Editing an antibody Fv against a heavy-metal-associated domain

The surface that this antibody Fv covers on its target, a heavy-metal-associated domain-containing protein from Eubacteriales, runs from a lysine-rich helix across the C-terminal residues to a set of acidic loops.

Target sequence: MQKKFKIEVDCANCAAKIETAIKALPGVKNASVSFMAQKLLLEADDDKFDAVLKDAVKTAKKVEPDFEIEL

Starting design: VH: EVQLVESGGGLVQPGGSLRLSCAASGFLLSFYRIHWVRQAPGKGLEWVASIDLLFDETSYADSVKGRFTISADTSKNTAYLQMNSLRAEDTAVYYCARLPYGRYPPRSGIKHNRRDYWGQGTLVTVSS VL: DIQMTQSPSSLSASVGDRVTITCRASQSISYGLAWYQQKPGKAPKLLIYSASNLQSGVPSRFSGSRSGTDFTLTISSLQPEDFATYYCQQKYYLPYTFGQGTKVEIK

Modelled complex:
Amino acid sequence: MQKKFKIEVDCANCAAKIETAIKALPGVKNASVSFMAQKLLLEADDDKFDAVLKDAVKTAKKVEPDFEIEL
Amino acid sequence: EVQLVESGGGLVQPGGSLRLSCAASGFLLSFYRIHWVRQAPGKGLEWVASIDLLFDETSYADSVKGRFTISADTSKNTAYLQMNSLRAEDTAVYYCARLPYGRYPPRSGIKHNRRDYWGQGTLVTVSS
Amino acid sequence: DIQMTQSPSSLSASVGDRVTITCRASQSISYGLAWYQQKPGKAPKLLIYSASNLQSGVPSRFSGSRSGTDFTLTISSLQPEDFATYYCQQKYYLPYTFGQGTKVEIK
């Protein structure tokens, strides 16, 4: 399953750090975080997607406390 | 659409208990911090408690610590405020809210939709 | 806890006037300040986040600024619908304390 989400990130370096950290999480098949598009793309197996998404959002907020996502 | 609906307010005697509910729709409670904010009649806003299910964190104002407990049931997408040992000064309209973060300015030229969401409020009256 | 000292407690102004409301934090909160408008019988509504950023759908006559621990909400040309109570809130450290509020009355 692959989904795109609207996000709020405040700098390009923050977006790059978030993307790198999300890509390293267990169960992530693909991820991208675009500062210019203000989007998160996340791919994971269907049965694990919700858990992987929660981990991804948690990781993003650790990197950028003001990170927001539209779920 | 995102909505928050409080319920469970009413009249209670000092020393009594009430449980407030905050039913969330249009978003998954597990991903957001939920706050309780109260307003005594004719007075200002007072932050009461928060729960962050993403990080498993709760926090309380000193005025309610030890008496109030915030919790949530993700299967019902609902947050709760258990209020024990109620006092006259706890009389207020109680709001639940989803408030955006905002410690730092966003980068110039990018508009963020950092929207707050509030319920309608539920009145708690503590009176003999 | 961070104390938010808001002033004035109330003011009266005419339509078209420039109105300023201030909040002072008892310690540094960086840009972690929000401004809310509240009308009688309604929940608060976010106007300004991160000290100076206008929330979507809020008229451009509202603006916010920061100088150290001093924060200002400005209404550049007061309108009849701006009759309300305004609150600041710091959102840098829990507990997220509010200012005491400023009631704005239009004459």
């Amino acid at each position: 399953m692959q989904k795109k989400f609207k996000i709020e990130v405040d700098c390009a370096n923050c977006a790059a750090k978030i993307e790198t950290a999300i890509k390293a999480l267990p169960g992530v098949k693909n991820a991208s975080v675009s500062f210019m598009a203000q989007k998160l793309l996340l791919e994971a197996d269907d049965d694990k997607f919700d858990a992987v998404l929660k981990d991804a959002v948690k990781t993003a907020k650790k990197v950028e406390p003001d990170f927001e996502i539209e779920l | 659409e995102v909505q928050l609906v409080e319920s469970g307010g009413g009249l209670v005697q000092p020393g009594g208990s009430l449980r407030l509910s905050c039913a969330a729709s249009g978003f998954l409670l597990s991903f957001y911090r939920i706050h309780w904010v109260r307003q005594a009649p004719g007075k200002g806003l007072e932050w009461v408690a928060s729960i962050d299910l993403l990080f498993d964190e709760t926090s309380y104002a000193d005025s309610v610590k030890g008496r109030f407990t915030i919790s949530a049931d993700t299967s019902k997408n609902t947050a709760y405020l258990q209020m024990n040992s109620l006092r006259a000064e706890d009389t207020a309209v109680y709001y639940c809210a989803r408030l955006p973060y905002g410690r730092y300015p966003p980068r110039s030229g990018i508009k963020h939709n950092r929207r707050d969401y509030w319920g309608q409020g539920t009145l708690v009256t503590v009176s003999s | 806890d961070i104390q938010m000292t808001q002033s004035p407690s109330s003011l009266s102004a005419s339509v078209g006037d420039r109105v300023t409301i201030t909040c002072r934090a008892s310690q540094s909160i960086s840009y972690g300040l929000a401004w809310y408008q509240q009308k009688p019988g309604k929940a608060p509504k976010l106007l300004i986040y991160s000290a100076s950023n206008l929330q979507s759908g809020v008229p451009s006559r509202f603006s916010g600024s920061r100088s150290g621990t001093d924060f200002t909400l400005t209404i550049s040309s007061l309108q009849p619908e701006d009759f309300a109570t305004y609150y600041c809130q710091q959102k840098y450290y829990l507990p997220y304390t509010f200012g005491q509020g400023t009631k704005v009355e239009i004459k």

All structures and outcomes described here are computed rather than measured. Binder residues carry H: or L: for the heavy or light chain, target residues have no prefix, and numbering is sequential along each chain. At the outset, CDR-H1 meets the helix and C-terminus, CDR-H2 lies along the helix, and CDR-H3 reaches over the loops. Each variant is made from, and compared with, the best design so far, called the current lead.

The first variant changes H:Leu53 to Tyr and H:Leu54 to Tyr in CDR-H2. H:Leu53 grazes Lys54, while H:Leu54 rests against Lys54, Val57, Lys58 and Lys61. Carrying these edits, the binder is predicted to interact far more weakly than the current lead. No reliable pose emerges, so crowding by the larger rings is only a possible explanation.

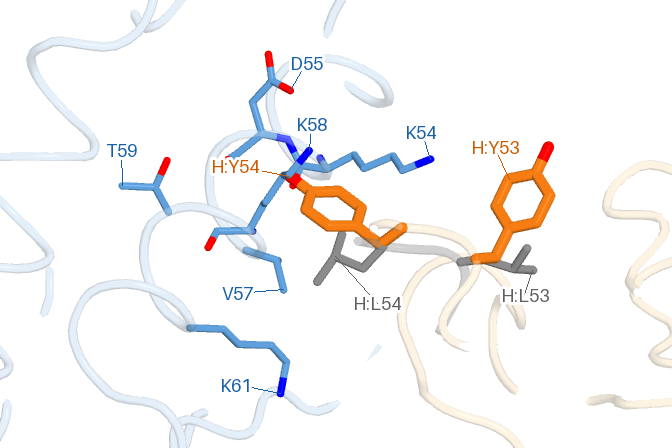
H:Leu53 to Tyr and H:Leu54 to Tyr are laid onto the starting pose near Lys54, Val57 and Lys58, with old side chains gray, new ones orange and target residues blue. Throughout, dashed lines are the polar contacts of just the one model drawn; a bond that most other predictions lack is treated as absent in the text.

The next variant changes the same helix contact, H:Leu54, to Glu, and H:Asn113, whose backbone hydrogen-bonds to Glu8, to Gln. The computed consequence for complex formation is a large loss. Again the binder cannot be placed with confidence. Despite the nearby lysines, a carboxylate may be costly to bury against Val57, although the two edits are not separated here.

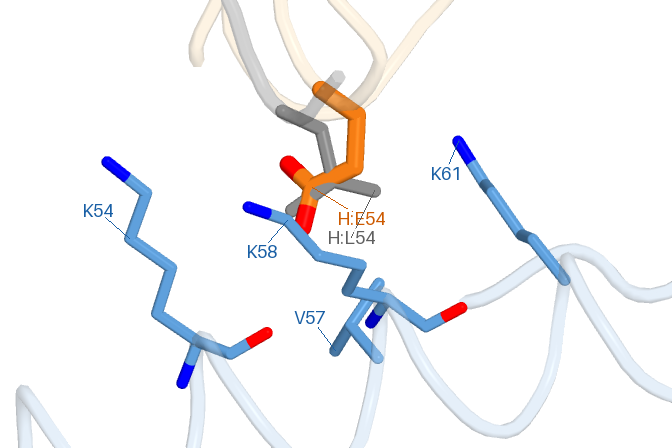
H:Leu54 to Glu is shown with Lys54, Val57, Lys58 and Lys61.

Another variant pairs H:Leu54 to Ile with H:Phe55 to Trp. The phenylalanine lies beside the leucine on the helix, against Lys58, Lys61 and Lys62. Should these edits be adopted, the target is expected to be held more weakly. Both new residues lose Lys61, which may outweigh the contacts that CDR-H3 gains with Pro65 and Asp10.

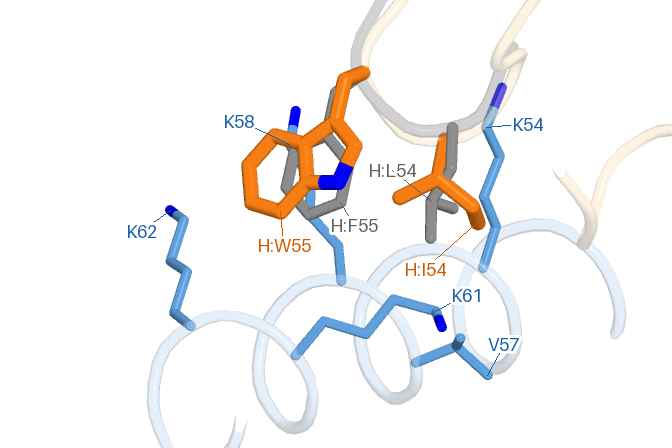
H:Leu54 to Ile and H:Phe55 to Trp are shown with Val57, Lys58, Lys61 and Lys62.

In CDR-H1, H:Phe31 to Ile replaces a ring that nestles among Leu53, Lys54, Val57 and Leu71. With this edit installed, the design is predicted to be an inferior binder. Isoleucine only brushes Val57, Lys61 and Ile69, and H:Tyr32 loses its hydrogen bond to the Leu71 backbone. The shorter, branched side chain probably cannot fill this nonpolar patch.

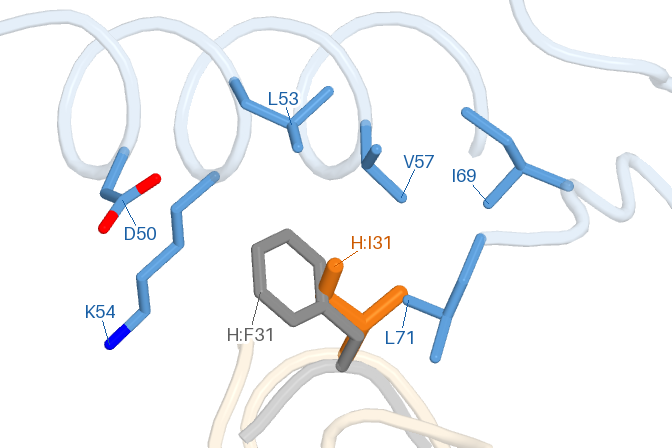
H:Phe31 to Ile is shown with Leu53, Lys54, Val57 and Leu71.

In CDR-H3, H:Tyr101 to Phe accompanies H:Arg107 to Ile. The tyrosine touches Lys61 and Asp66 and bonds through its backbone to Glu68; the arginine touches Cys11. In the model, this variant seems to bind about as strongly as the current lead, which remains the starting design. H:Phe101 trades Lys61 and Glu68 for Pro65, while H:Ile107 keeps Cys11 and adds a backbone-to-backbone hydrogen bond with Asp10. The gains and losses may cancel.

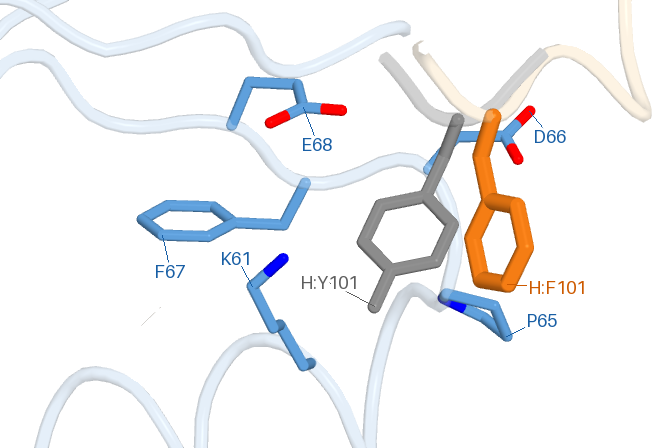
H:Tyr101 to Phe is shown with Lys61, Pro65, Asp66 and Glu68.

The following variant combines H:Gly102 to Ser, H:Arg107 to Pro and L:Lys91 to Arg. The glycine skims Asp66, the arginine lies on Cys11, and the lysine has no lasting target contact. Carrying these edits, the binder forms a stronger predicted interaction and becomes the current lead. H:Pro107 settles against Asp10 and Phe35, and H:Tyr101 exchanges Lys61 and Glu68 for Pro65. The other edited residues gain no contacts. Proline may stiffen the loop in a useful shape, but the credit belongs to the set.

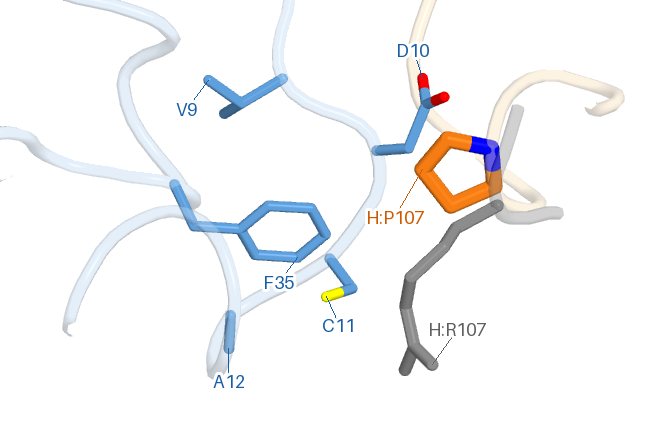
H:Arg107 to Pro is shown with Asp10, Cys11 and Phe35.

Next come H:Pro100 to Phe and H:Tyr104 to Arg. The proline grazes Glu68, and the tyrosine's backbone hydrogen-bonds to Asp66. The predicted effect on binding is a gain, and both edits join the current lead. The new residues make only glancing contact with the same partners, but in CDR-H1, H:Leu28 and H:Tyr32 now engage Leu71. Extra positive charge plausibly suits the acidic loop, though the local contacts do not explain the result.

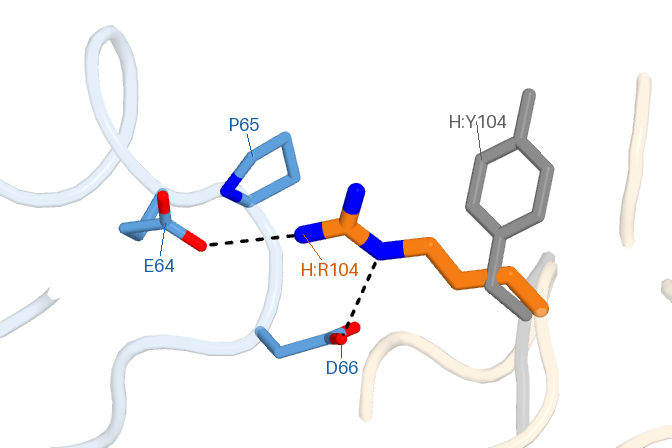
H:Tyr104 to Arg is shown near Glu64, Pro65 and Asp66, with the old binder laid onto the new pose.

Back in CDR-H2, H:Leu53 to Ala and H:Phe55 to Leu alter the light contact with Lys54 and the ring spanning Lys58, Lys61 and Lys62. Should the pair be adopted, the modelled hold on the target weakens. H:Ala53 makes no steady contact, H:Leu55 misses Lys61, and H:Leu28 leaves Leu71. A new salt bridge from H:Asp52 to Lys61 apparently does not repay the lost packing.

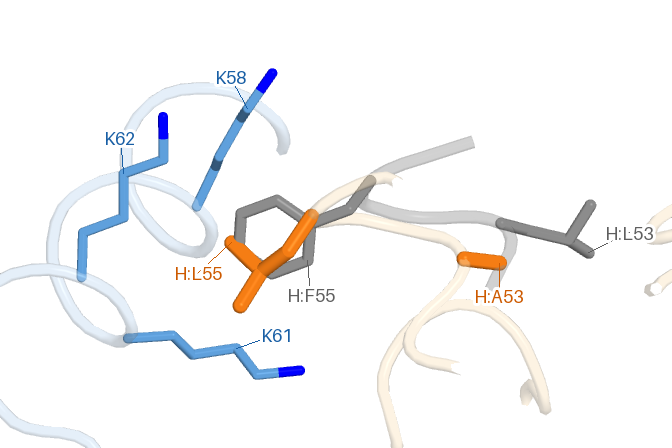
H:Phe55 to Leu and H:Leu53 to Ala are shown with Lys58, Lys61 and Lys62.

H:Leu54 to Ile now appears with H:Arg104 to Ile. The leucine covers the helix from Lys54 to Lys61, and the arginine just reaches Asp66. With both installed, the design is expected to be a poorer binder. H:Ile104 bonds to Asp66 through its backbone but has no charge, and H:Ile54 again loses Lys61. The repetition suggests that isoleucine fits the helix less well, although neither variant isolates it.

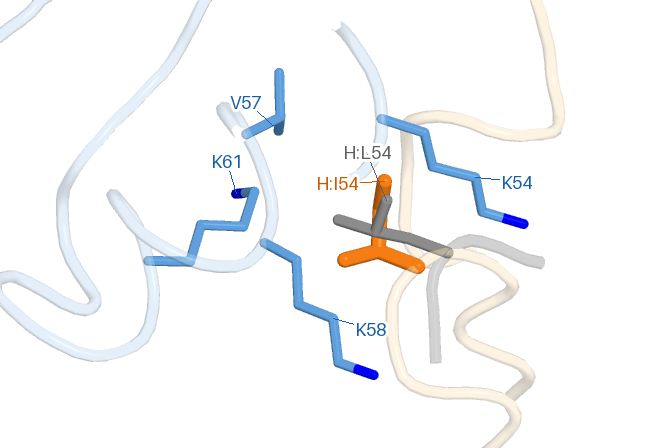
H:Leu54 to Ile is shown with Lys54, Val57, Lys58 and Lys61.

A single edit, H:Ile110 to Arg, changes a CDR-H3 residue that leans on Phe35. By prediction, this variant binds more strongly than the current lead, and it takes that place. Arginine keeps the Phe35 contact, forms salt bridges with Glu8 and Asp10, and hydrogen-bonds to the Val9 backbone. Its long side chain probably preserves the packing while delivering a positive charge to the acidic loop.

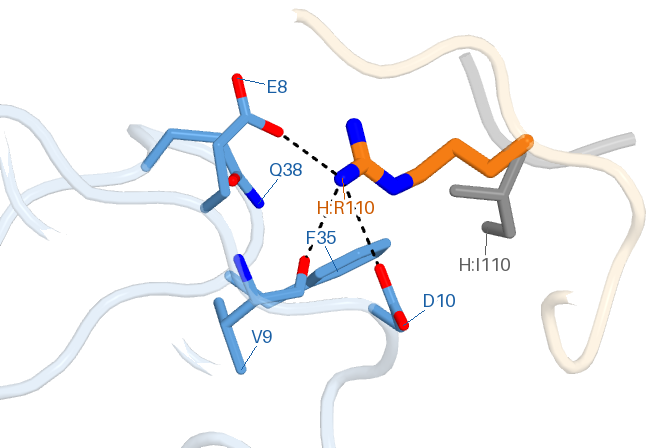
H:Ile110 to Arg is shown with Glu8, Val9, Asp10 and Phe35.

H:Leu54 to Glu is then made alone, where leucine now touches Lys54, Val57 and Lys58. Carrying it, the binder has a far weaker computed interaction with the target. No dependable pose is found, but this edit is evidently enough to cause the loss. The site probably presents valine and the hydrocarbon stems of the lysines, making it more nonpolar than its sequence suggests.

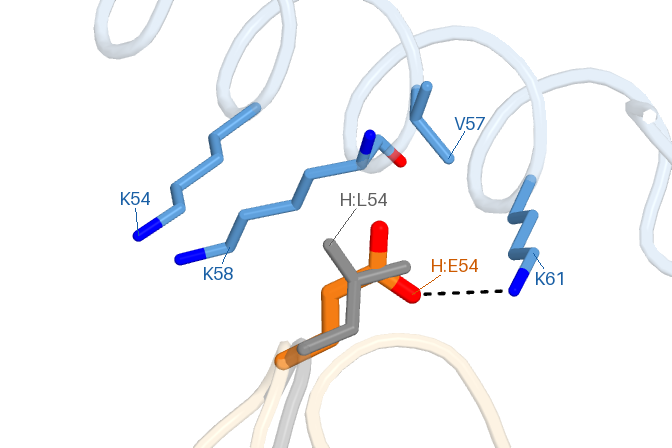
H:Leu54 to Glu is shown beside Lys54, Val57, Lys58 and Lys61.

H:Phe31 to Tyr adds a hydroxyl to the ring lying on Leu53, Lys54, Val57 and Leu71. It makes essentially no difference to predicted complex formation and is not kept. Tyrosine retains all those partners, which, set beside the isoleucine result, suggests that the aromatic ring is what matters.

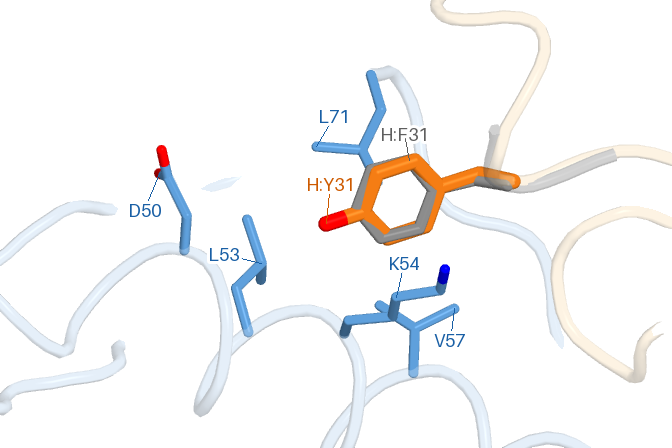
H:Phe31 to Tyr is shown with Leu53, Lys54, Val57 and Leu71.

H:Leu28 to Met changes a residue that meets Leu71 through both packing and a backbone-to-backbone hydrogen bond. With methionine installed, the design is modelled as a roughly equivalent binder, so the current lead stands. Both interactions persist, presumably because either nonpolar side chain can cover Leu71 without disturbing the backbone.

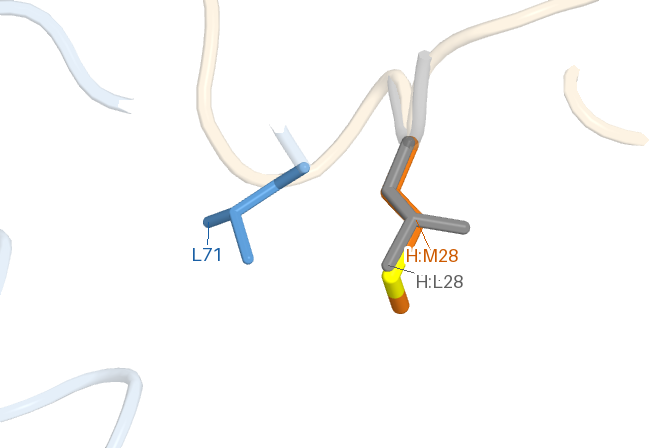
H:Leu28 to Met is shown with Leu71.

Another variant combines H:Leu53 to Gln, H:Leu54 to Val and H:Phe100 to Gln. H:Leu54 sits on Lys54, Val57 and Lys58, while the other two graze Lys54 and Glu68, respectively. In the model it seems to bind far less strongly than the current lead. Valine keeps only Lys58, the H:Gln53 backbone bonds to Lys54, and H:Gln100 still skims Glu68. Reduced helix coverage is a likely contributor, though any of the edits may share the blame.

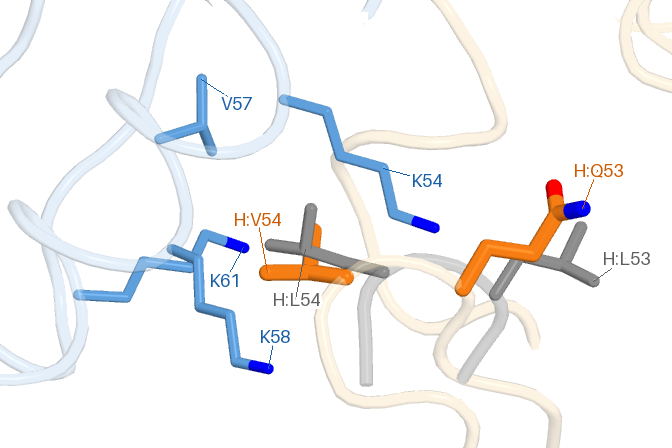
H:Leu54 to Val and H:Leu53 to Gln are shown with Lys54, Val57 and Lys58.

H:Phe27 to Tyr, H:Leu53 to Ile and H:Phe55 to Ile follow together. The first two positions lightly touch Leu71 and Lys54, respectively, and H:Phe55 spans Lys58, Lys61 and Lys62. Should these be adopted, the target is predicted to be held far more weakly. H:Tyr27 still grazes Leu71, H:Ile53 has no steady contact, and H:Ile55 reaches only Lys58. Losing a flat ring across the lysine stems is a plausible, but not isolated, cause.

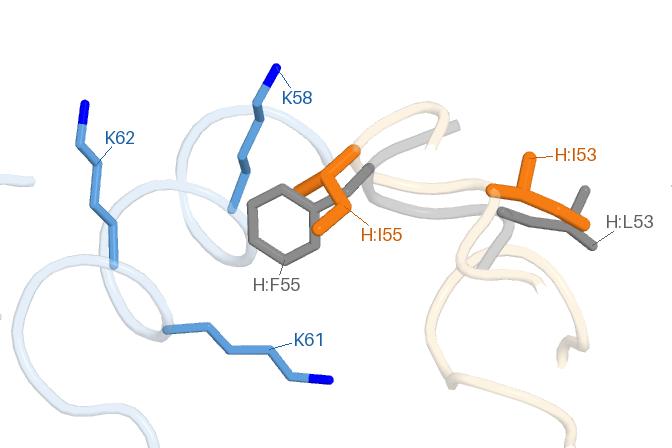
H:Phe55 to Ile and H:Leu53 to Ile are shown with Lys58, Lys61 and Lys62.

H:Tyr101 to Asp replaces a ring resting on Pro65 and Asp66. With it installed, the design is computed to be an inferior binder. Aspartate gains a salt bridge to Lys61 and a backbone hydrogen bond to Glu68, but its charge lies close to that glutamate's, and H:Arg110 loses its salt bridges. Repulsion and lost packing probably outweigh the gains.

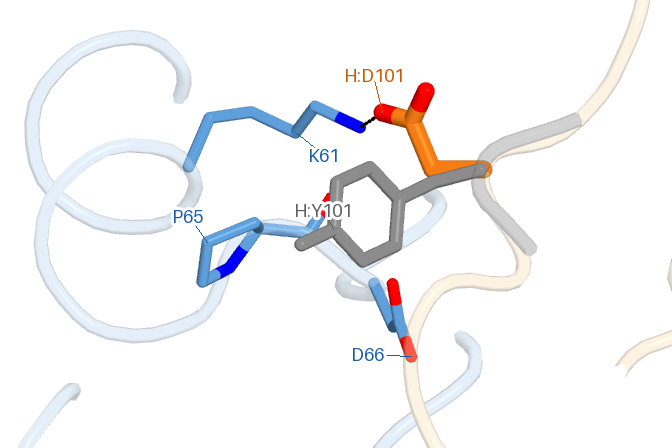
H:Tyr101 to Asp is shown with Lys61, Pro65 and Asp66.

H:Phe27 to Tyr, at the edge of Leu71, is next paired with H:Arg110 to Gln, where arginine engages Glu8, Val9, Asp10 and Phe35. The predicted consequence is a large loss of binding. Glutamine keeps only Phe35, H:Tyr27 still grazes Leu71, and H:Leu28 stops packing there. The missing salt bridges are the likeliest reason, but H:Tyr27, never tried alone, may contribute.

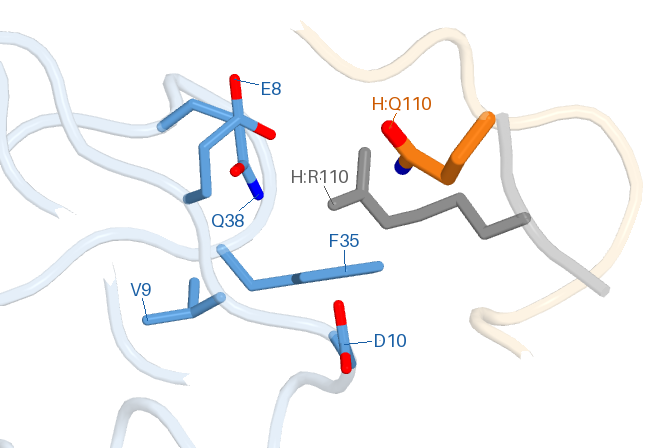
H:Arg110 to Gln is shown with Glu8, Val9, Asp10 and Phe35.

A further variant changes H:Arg98 to Tyr and H:Arg114 to Asp. H:Arg98 has no stable target contact, whereas H:Arg114 lies against Glu8, Asp66 and Glu68, forms a salt bridge with Asp10 and hydrogen-bonds to the Asp66 backbone. Should both be adopted, the expected hold on the target is far weaker. H:Tyr98 gains a hydrogen bond to Glu68, but H:Asp114 disengages, and H:Arg104 and H:Arg110 lose salt bridges to Asp66 and Glu8, respectively. Charge reversal amid these carboxylates probably unsettles the loop, though the edits are not separated.

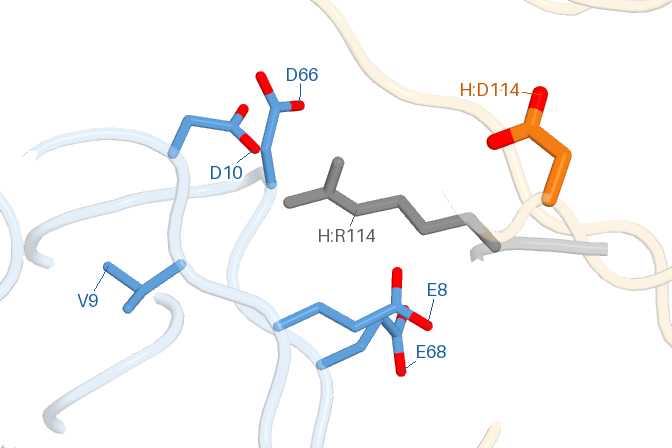
H:Arg114 to Asp is shown with Glu8, Asp10, Asp66 and Glu68.

The best design overall carries H:Pro100 to Phe, H:Gly102 to Ser, H:Tyr104 to Arg, H:Arg107 to Pro, H:Ile110 to Arg and L:Lys91 to Arg. It is predicted to bind far better than the start, with a confidently modelled interface.

Final design: VH: EVQLVESGGGLVQPGGSLRLSCAASGFLLSFYRIHWVRQAPGKGLEWVASIDLLFDETSYADSVKGRFTISADTSKNTAYLQMNSLRAEDTAVYYCARLFYSRRPPPSGRKHNRRDYWGQGTLVTVSS VL: DIQMTQSPSSLSASVGDRVTITCRASQSISYGLAWYQQKPGKAPKLLIYSASNLQSGVPSRFSGSRSGTDFTLTISSLQPEDFATYYCQQRYYLPYTFGQGTKVEIK

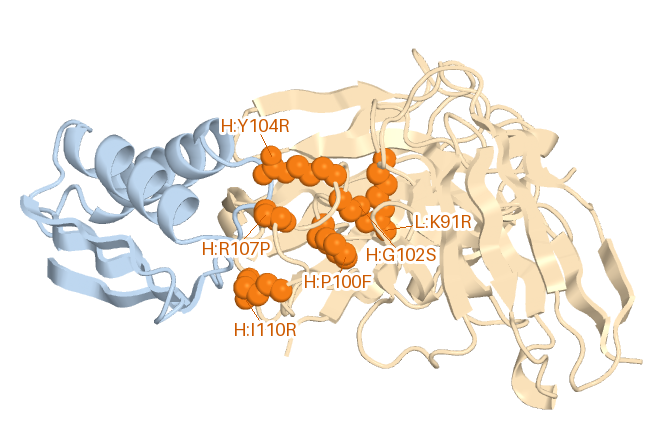
The final complex is shown with the target pale blue, the binder pale orange and side chains that differ from the start as orange spheres.

Along the helix and C-terminus, the predictions favor nonpolar side chains of the proper shape: Phe or Tyr at H:31, Leu at H:54, Phe at H:55 and Leu or Met at H:28, with H:Tyr32 hydrogen-bonding to the backbones of Ile69 and Leu71. Every variant that replaces H:Leu54 or H:Phe55 fares worse, although most carry other edits too.

Over the acidic loops, the predictions favor positive charge. The clearest case is H:Arg110, supported by H:Arg114 and by H:Arg104, which pairs with Glu64 and Asp66 in the final model. An aromatic ring at H:101 and proline at H:107 supply packing nearby. The predictions argue against β-branched replacements on the helix, and against acidic residues at H:54, H:101 and probably H:114, even where a target lysine lies within reach.